# Reshaping a nanobody against a Sporosarcina PilZ domain protein

The nanobody covers a mixed surface on its target, a PilZ domain-containing protein from Sporosarcina: an N-terminal loop rich in aromatic residues, several strands, and an acidic loop leading into a helix. Every structure and outcome here is a computed prediction, with no assay behind it.

Target sequence: MRYNRHDYFRYSFEPYIPATFRIQLNNDKKLLSNEGQCEIADISTGGVKFITNLDLPVRSEILTIQLDFTIFEHPFEILGNIVWKKDAEEGYQYGFEFGEDQHADALIIEELKHHARKVKETE

Starting nanobody: EVQLVESGGGLVQPGGSLRLSCAASGFLFRGSLMSWVRQAPGKGLEWVATIDPADGSTRYVDSVKGRFTISRDNAKKSLYLQMNSLRAEDTAVYYCAKHPALGYDDGLYRRGQGTLVTVSS

Predicted structure:
């Protein structure tokens, strides 16, 4: 497919945003793993790119996680799927897509506006 | 599971109009970048139009600018392509396409079965 993905909305954090995740166990929404640590590099209205040293078992099977983070003031808790994994120089990069019922997009945009203003004030 | 079902194709005379529809399910539609792509007989895939979920902005390949309009209805989880002033070169199978979320390598792309548009006298 020949089109330019850089022509649509995405927000890159500098520095990265600390976040935690938990893996959904046995397809049971109530059974979550212990917390793993990660950092969010990029965010959109439908997903997140995060980085961690943890080698997650991303295979042909869907790996469902809850990703917890705060952009400005609101603590997000988003359930979704890891849809890709790439090796990095230190650790791994993962693509995370929000679940169909996770309607966080409008609040993410609002939080990003506040975050961008705060960053400008501290420079 | 991501599902995309295109409809609305058919036979139309040059200068005519068609409206294509795409019913989407299995993903957060209103937060997703959506496109129409097409494949003319004996040719490769060509990008046609994209609608950005964040601000609703649209982009088009030059050959359809002013004639085609991409739109979406988030409540119905549906993507549309209004095609006006159709030309013979618009003859193709049209596909609704969902882009993966952030940071994917190029080429990962979900699309439906397609709907055939034939523009002929």
């Amino acid at each position: 497919m020949r089109y330019n993905r850089h022509d649509y909305f995405r927000y890159s954090f500098e520095p990265y945003i600390p976040a935690t995740f938990r893996i959904q166990l046995n397809n049971d929404k109530k059974l979550l793993s212990n917390e793993g640590q990660c950092e969010i590099a990029d965010i959109s209205t439908g997903g997140v790119k995060f980085i961690t040293n943890l080698d997650l078992p991303v295979r042909s099977e869907i790996l469902t996680i809850q990703l917890d983070f705060t952009i400005f003031e609101h603590p997000f808790e988003i359930l979704g799927n890891i849809v890709w994994k790439k090796d990095a120089e230190e650790g791994y990069q993962y693509g995370f897509e929000f679940g169909e019922d996770q309607h966080a997009d409008a609040l993410i945009i609002e939080e990003l506006k506040h975050h961008a203003r705060k960053v400008k004030e501290t420079e | 599971e991501v599902q995309l079902v295109e409809s609305g194709g058919g036979l139309v005379q040059p200068g005519g109009s068609l409206r294509l529809s795409c019913a989407a399910s299995g993903f957060l539609f209103r937060g997703s970048l959506m496109s129409w792509v097409r494949q003319a007989p004996g040719k490769g895939l060509e990008w046609v139009a994209t609608i950005d979920p964040a601000d609703g902005s649209t982009r088009y390949v030059d050959s359809v600018k002013g004639r085609f309009t991409i739109s979406r209805d988030n409540a119905k989880k549906s993507l549309y392509l209004q095609m006006n002033s159709l030309r013979a070169e618009d003859t193709a199978v049209y596909y609704c396409a969902k882009h993966p979320a952030l940071g994917y390598d190029d080429g990962l792309y979900r699309r439906g079965q397609g709907t055939l548009v034939t523009v002929s006298s």

Numbering runs sequentially along each chain, without an antibody scheme. Target residues are marked as such, and all others belong to the nanobody. Each variant is made from the parent sequence, the best design so far, and ranked against it.

## Tyrosine in place of Asp52, phenylalanine in place of His99, isoleucine in place of Leu102

Is the combined effect on affinity enhancing, neutral or detrimental?

Result: Predicted to be neutral, so the parent sequence stays.

In CDR2, Tyr52 lies against target Asp7 and Tyr8 but loses the aspartate's hydrogen bond to the target Phe9 backbone. In CDR3, Phe99 gives up the histidine's contact with target Tyr3, while Ile102 occupies much the same site as leucine. Gains and losses may cancel.

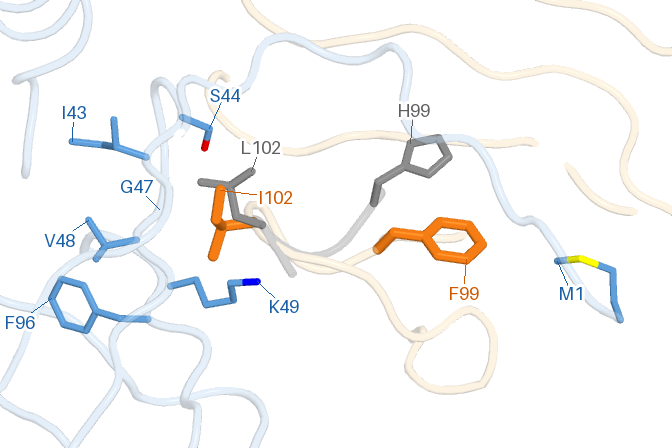
Isoleucine in place of Leu102 and phenylalanine in place of His99 (old side chains gray, new ones orange), with target residues including Met1, Ile43 and Val48 in blue. Each close-up shows one of several predicted models, with close polar atoms joined by dashes; the text counts only contacts that most of the models share.

## Leucine in place of Arg30

Which binds more strongly, this variant or the parent sequence?

Result: The parent sequence, by a wide predicted margin, and it is retained.

Arg30 in CDR1 rests against target His103 and forms a salt bridge with target Asp105. The variant cannot be placed reliably on the target. Leucine plausibly leaves that carboxylate without a polar partner.

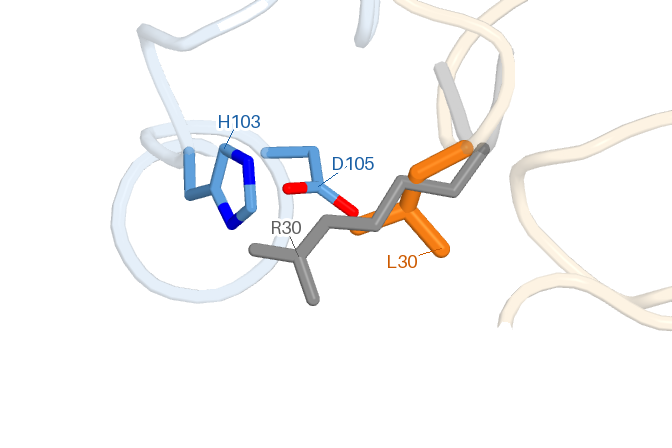
Leucine in place of Arg30, overlaid on the parent's pose beside target His103 and Asp105.

## Threonine in place of Phe27, serine in place of Tyr104, asparagine in place of Asp105

How do these replacements rate for binding?

Result: Most likely very harmful, according to the prediction, and they are dropped.

In the parent, Tyr104 leans on target Trp84, the nanobody's Asp105 pairs with target Lys86, and Phe27 only grazes target Glu100. No dependable binding geometry emerges for the variant. Losing both an aromatic contact and a charge pair could explain this, though the effects cannot be separated.

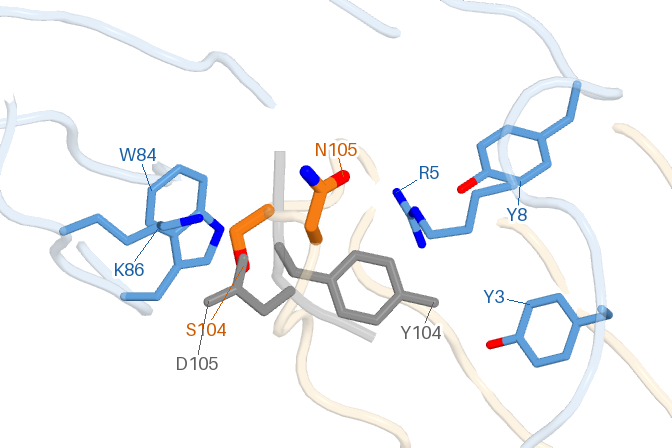
Serine in place of Tyr104 and asparagine in place of Asp105, overlaid on the parent's pose near target Trp84 and Lys86.

## Lysine in place of Tyr109

What would you expect from this variant against the target?

Result: Expect weaker binding. Tyrosine stays.

Tyr109, at the end of CDR3, contacts target Met1 and Tyr3. A flexible, charged lysine probably suits these neighbors less than a ring does, although the variant's placement is uncertain.

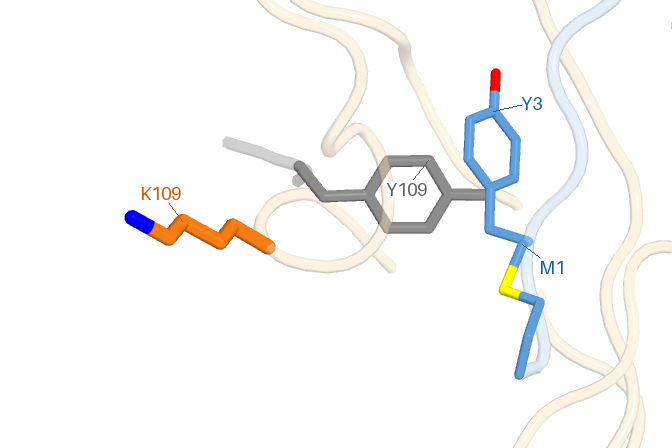
Lysine in place of Tyr109, with target Met1 and Tyr3.

## Serine in place of Gly103

Keep or toss, as far as binding goes?

Result: Keep; predicted binding improves, and this becomes the parent sequence.

Gly103 in CDR3 only brushes target Arg5 and Trp84. Serine settles against that tryptophan, and Ala101 gains a backbone hydrogen bond with it. Tyr104 leaves target Trp84 to contact and hydrogen-bond with target Arg10. One small side chain seems to reorganize the surrounding loop.

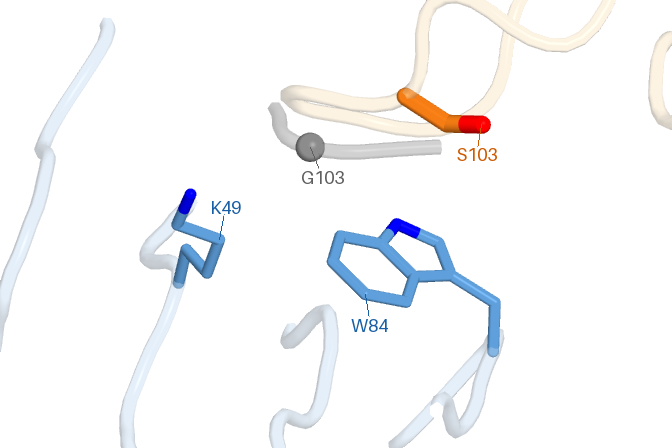
Serine in place of Gly103, with target Lys49 and Trp84.

## Tryptophan in place of Asp52, alanine in place of His99, leucine in place of Ser103

Briefly, what happens to binding?

Result: It is predicted to be severely impaired, and the variant is set aside.

The complex is too uncertain to read. His99 makes little contact in this parent, so suspicion falls on added bulk: tryptophan beside target Tyr8, or leucine beside target Trp84. Neither is tested alone.

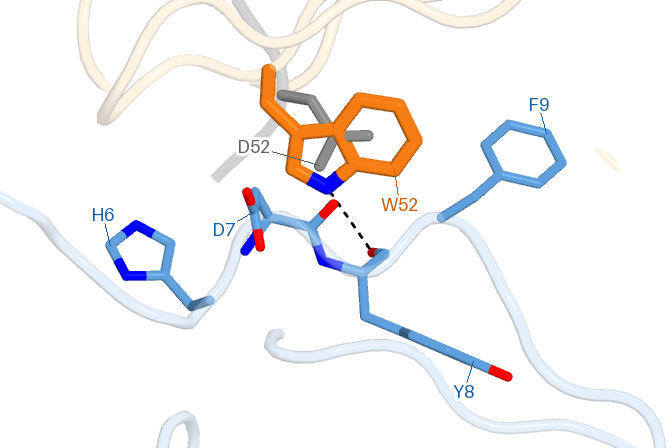
Tryptophan in place of Asp52, with target His6, Asp7, Tyr8 and Phe9.

## Isoleucine in place of Ala54, aspartate in place of Arg59, alanine in place of Leu102

Would you classify this set as enhancing, neutral or detrimental?

Result: Enhancing for computed affinity. All three replacements enter the parent sequence.

In CDR2, Ile54 keeps alanine's contact with target Phe9 and also reaches target Thr45 and Ile109, a largely nonpolar patch. Position 59 trades a salt bridge with target Asp7 for one with target Arg5. Ala102 sits against target Gly95 and Phe96, leaving leucine's site around target Ile43 and Val48. The whole nanobody shifts, and this variant alone cannot apportion the credit.

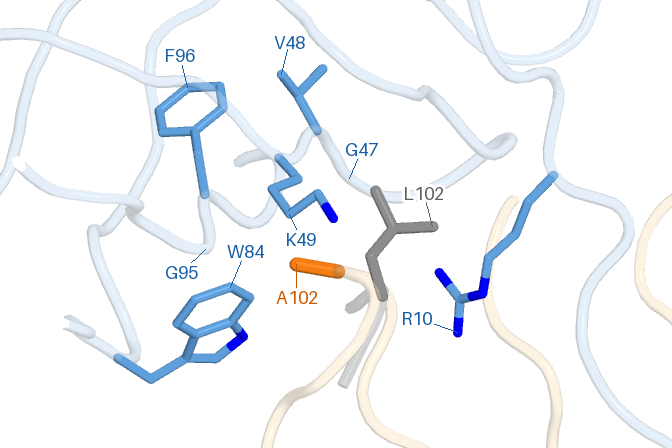
Alanine in place of Leu102, with target residues including Val48, Trp84, Gly95 and Phe96.

## Valine in place of Thr50, isoleucine in place of Ser103, asparagine in place of Asp106

Does the variant or the parent sequence rank as the stronger binder?

Result: The parent sequence is modelled as far stronger and remains in use.

Thr50 contacts target His6, while Ser103 now only skims target Arg10, Lys49 and Trp84, and Asp106 scarcely reaches target Lys86. The variant has no trustworthy pose. These light contacts explain little, though crowding at 103 or the loss of two hydroxyls might matter.

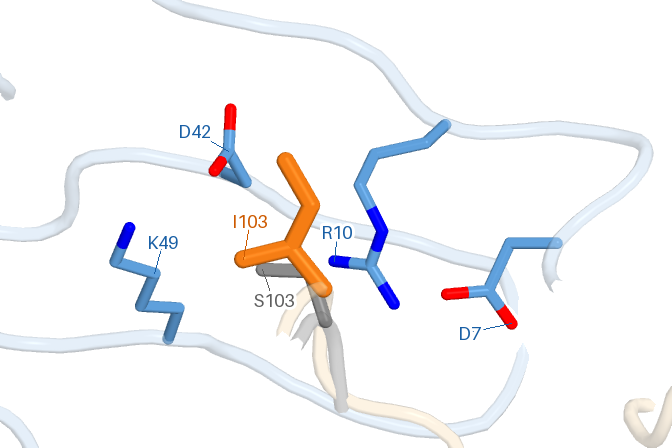
Isoleucine in place of Ser103, with target Asp7, Arg10, Asp42 and Lys49.

## Serine in place of Arg30

How would you rate this replacement?

Result: Most likely beneficial to predicted binding. Ser30 is carried forward.

Arginine's salt bridge with target Asp105 and its contacts with target His103 give way to a serine hydrogen bond with the same aspartate. Leu28 also loses contact with target Gln102 and His103. A short donor may satisfy the carboxylate without the cost of immobilizing a long side chain, something leucine at this position cannot do.

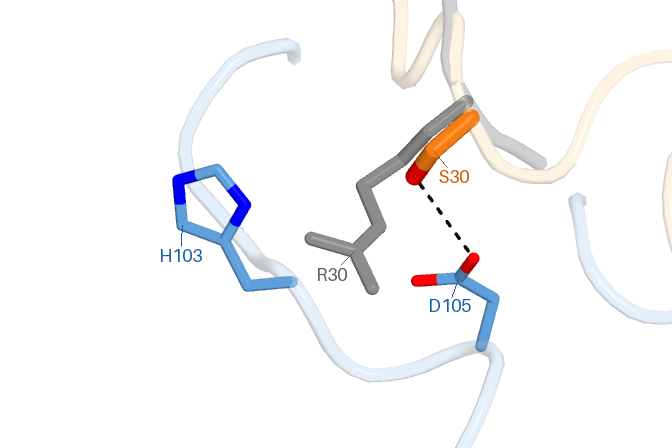
Serine in place of Arg30, with target His103 and Asp105.

## Arginine in place of Asp59

What should happen to binding with this replacement?

Result: Expect roughly unchanged binding. Asp59 stays.

Aspartate now makes only glancing contact with target Arg5, and arginine lies against target His6. Since opposite charges fare alike, position 59 probably contributes little to the gain seen when it changes alongside 54 and 102.

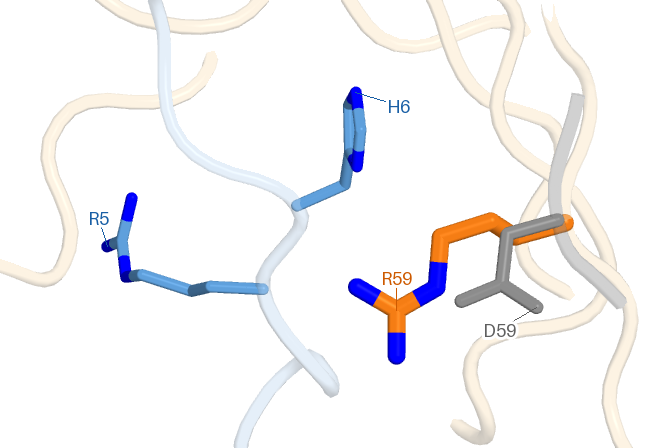
Arginine in place of Asp59, with target Arg5 and His6.

## Phenylalanine in place of Leu28, valine in place of Thr50, aspartate in place of Ser103

Should this set be kept or tossed?

Result: Tossed; modelled binding worsens sharply.

In the parent, Leu28 pairs backbone to backbone with target Phe98 and nestles against it and target Asp105. Thr50 meets target His6, and Ser103 touches target Trp84 and makes a backbone hydrogen bond with target Arg10. The new contacts cannot be trusted, but a larger ring, a lost hydroxyl or a new charge could each disturb this fit.

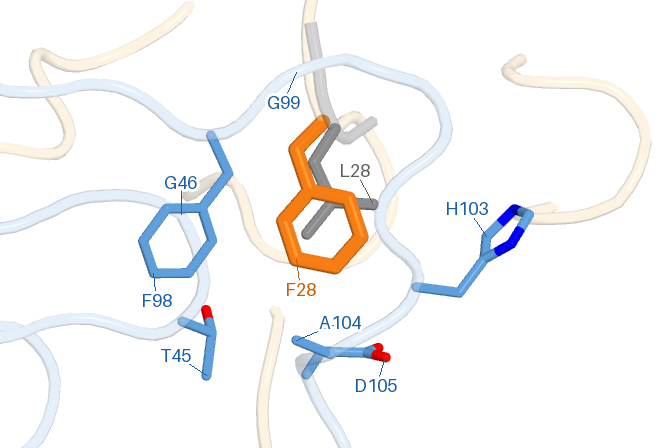
Phenylalanine in place of Leu28, with target residues including Phe98, His103 and Asp105.

## Alanine in place of Ile54

In short, what does this do to binding?

Result: It impairs predicted binding, so isoleucine is retained.

Isoleucine spans target Phe9, Thr45 and Ile109, whereas alanine holds no lasting contact. A methyl group appears too short for this patch, which suggests that Ile54 supplies at least part of the earlier three-replacement gain.

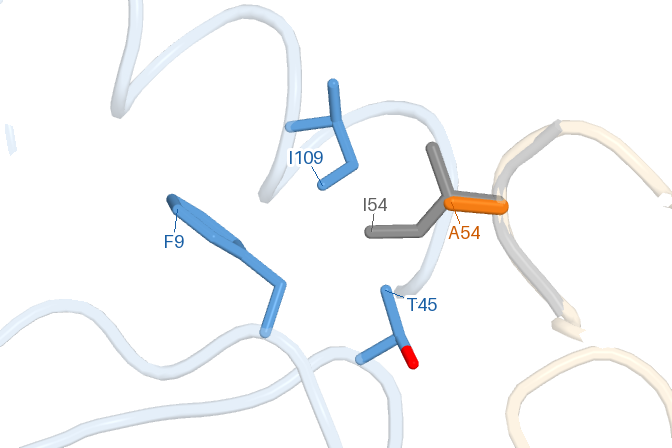
Alanine in place of Ile54, with target Phe9, Thr45 and Ile109.

## Tyrosine in place of Ser35

Is this enhancing, neutral or detrimental for affinity?

Result: Neutral, as computed. The parent sequence is unchanged.

Ser35 hardly meets target Asn4, and tyrosine finds no consistent partner. Elsewhere, a backbone hydrogen bond with target Tyr8 passes from Leu33 to Gly31, among other rearrangements. The ring seems to add nothing useful.

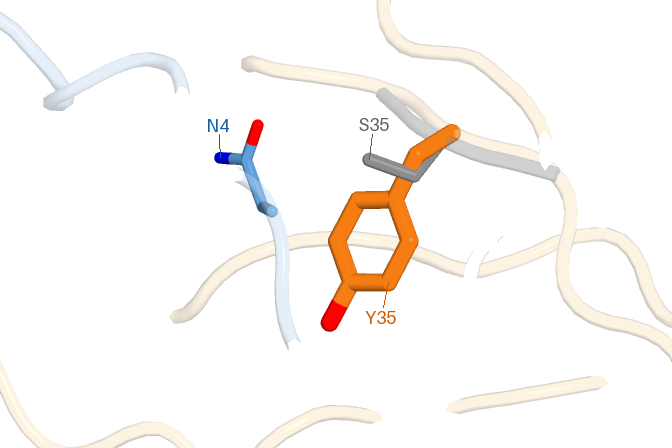
Tyrosine in place of Ser35, with target Asn4.

## Arginine in place of Gly26, arginine in place of Ser30, tyrosine in place of Gly31

Which holds the target more strongly, variant or parent sequence?

Result: The parent sequence is predicted to be much stronger, and it stays.

Gly26 and Gly31 make backbone hydrogen bonds with target Glu100 and Thr45, respectively, while Ser30 bonds to target Asp105. The variant finds no convincing position. Arg30 is compatible with a defined interface in earlier designs, so the glycine replacements are likelier causes, perhaps by blocking the backbone's close approach.

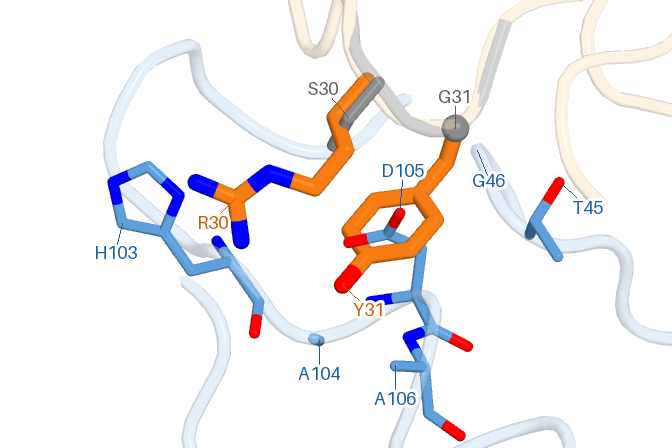
Tyrosine in place of Gly31 and arginine in place of Ser30, overlaid on the parent's pose near target Thr45, Gly46, His103 and Asp105.

## Aspartate in place of Pro100

How does this replacement rate for binding?

Result: Most likely very harmful, by prediction. Proline stays.

Pro100 makes a backbone hydrogen bond with target Arg10, and the variant's pose is unresolved. Aspartate could make that bond too, so the cause may instead be a less rigid CDR3 or repulsion from target Glu97.

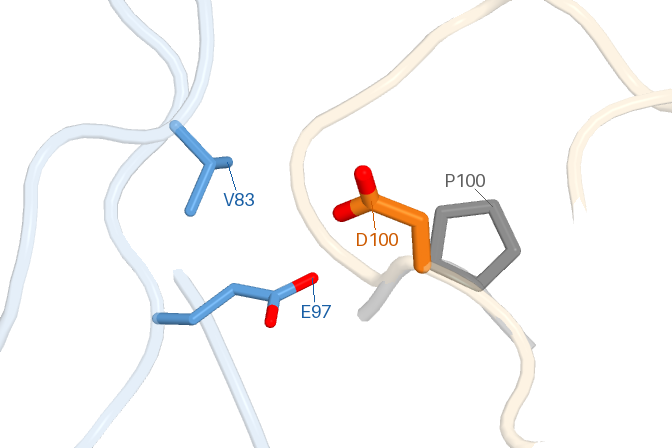
Aspartate in place of Pro100, overlaid on the parent's pose near target Val83 and Glu97.

## What this target wants from a binder

The best design overall is the variant that introduces Ser30, which also carries Ile54, Asp59, Ala102 and Ser103. Its predicted binding ranks far above the start, and its interface is modelled with confidence.

Final nanobody: EVQLVESGGGLVQPGGSLRLSCAASGFLFSGSLMSWVRQAPGKGLEWVATIDPIDGSTDYVDSVKGRFTISRDNAKKSLYLQMNSLRAEDTAVYYCAKHPAASYDDGLYRRGQGTLVTVSS

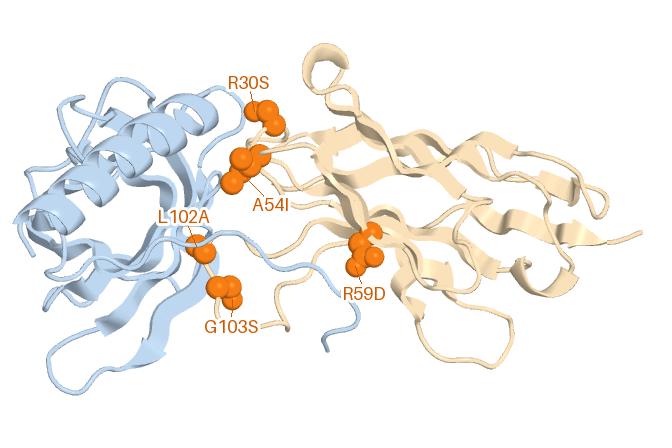
The final complex, with the target pale blue, the nanobody pale orange and side chains that differ from the start as orange spheres.

The predictions favor three features supported by single replacements: a short hydrogen-bond donor at 30 facing target Asp105, a sizeable hydrophobic side chain at 54 spanning target Phe9, Thr45 and Ile109, and a small serine at 103 beside target Trp84. They also favor proline at 100 over aspartate and, in the starting pose, tyrosine at 109 over lysine.

The rest of the modelled interface is less directly tested. Gly26, Leu28 and Gly31 provide backbone hydrogen bonds, while Leu33, Trp47, Thr50, Asp52 and His99 hold the target's N-terminal loop. The small Ala101 and Ala102 fit against the target's strands. Lys77 pairs with target Glu100 and Asp101, and Lys98 with target Glu97.

Positions 35 and 59 tolerate the alternatives tried. The predictions disfavor leucine at 30 and alanine at 54. On the weaker evidence of combined replacements, they also argue against bulk at 26 and 31, large or acidic side chains at 103, and removing the nanobody's Tyr104 and Asp105 together.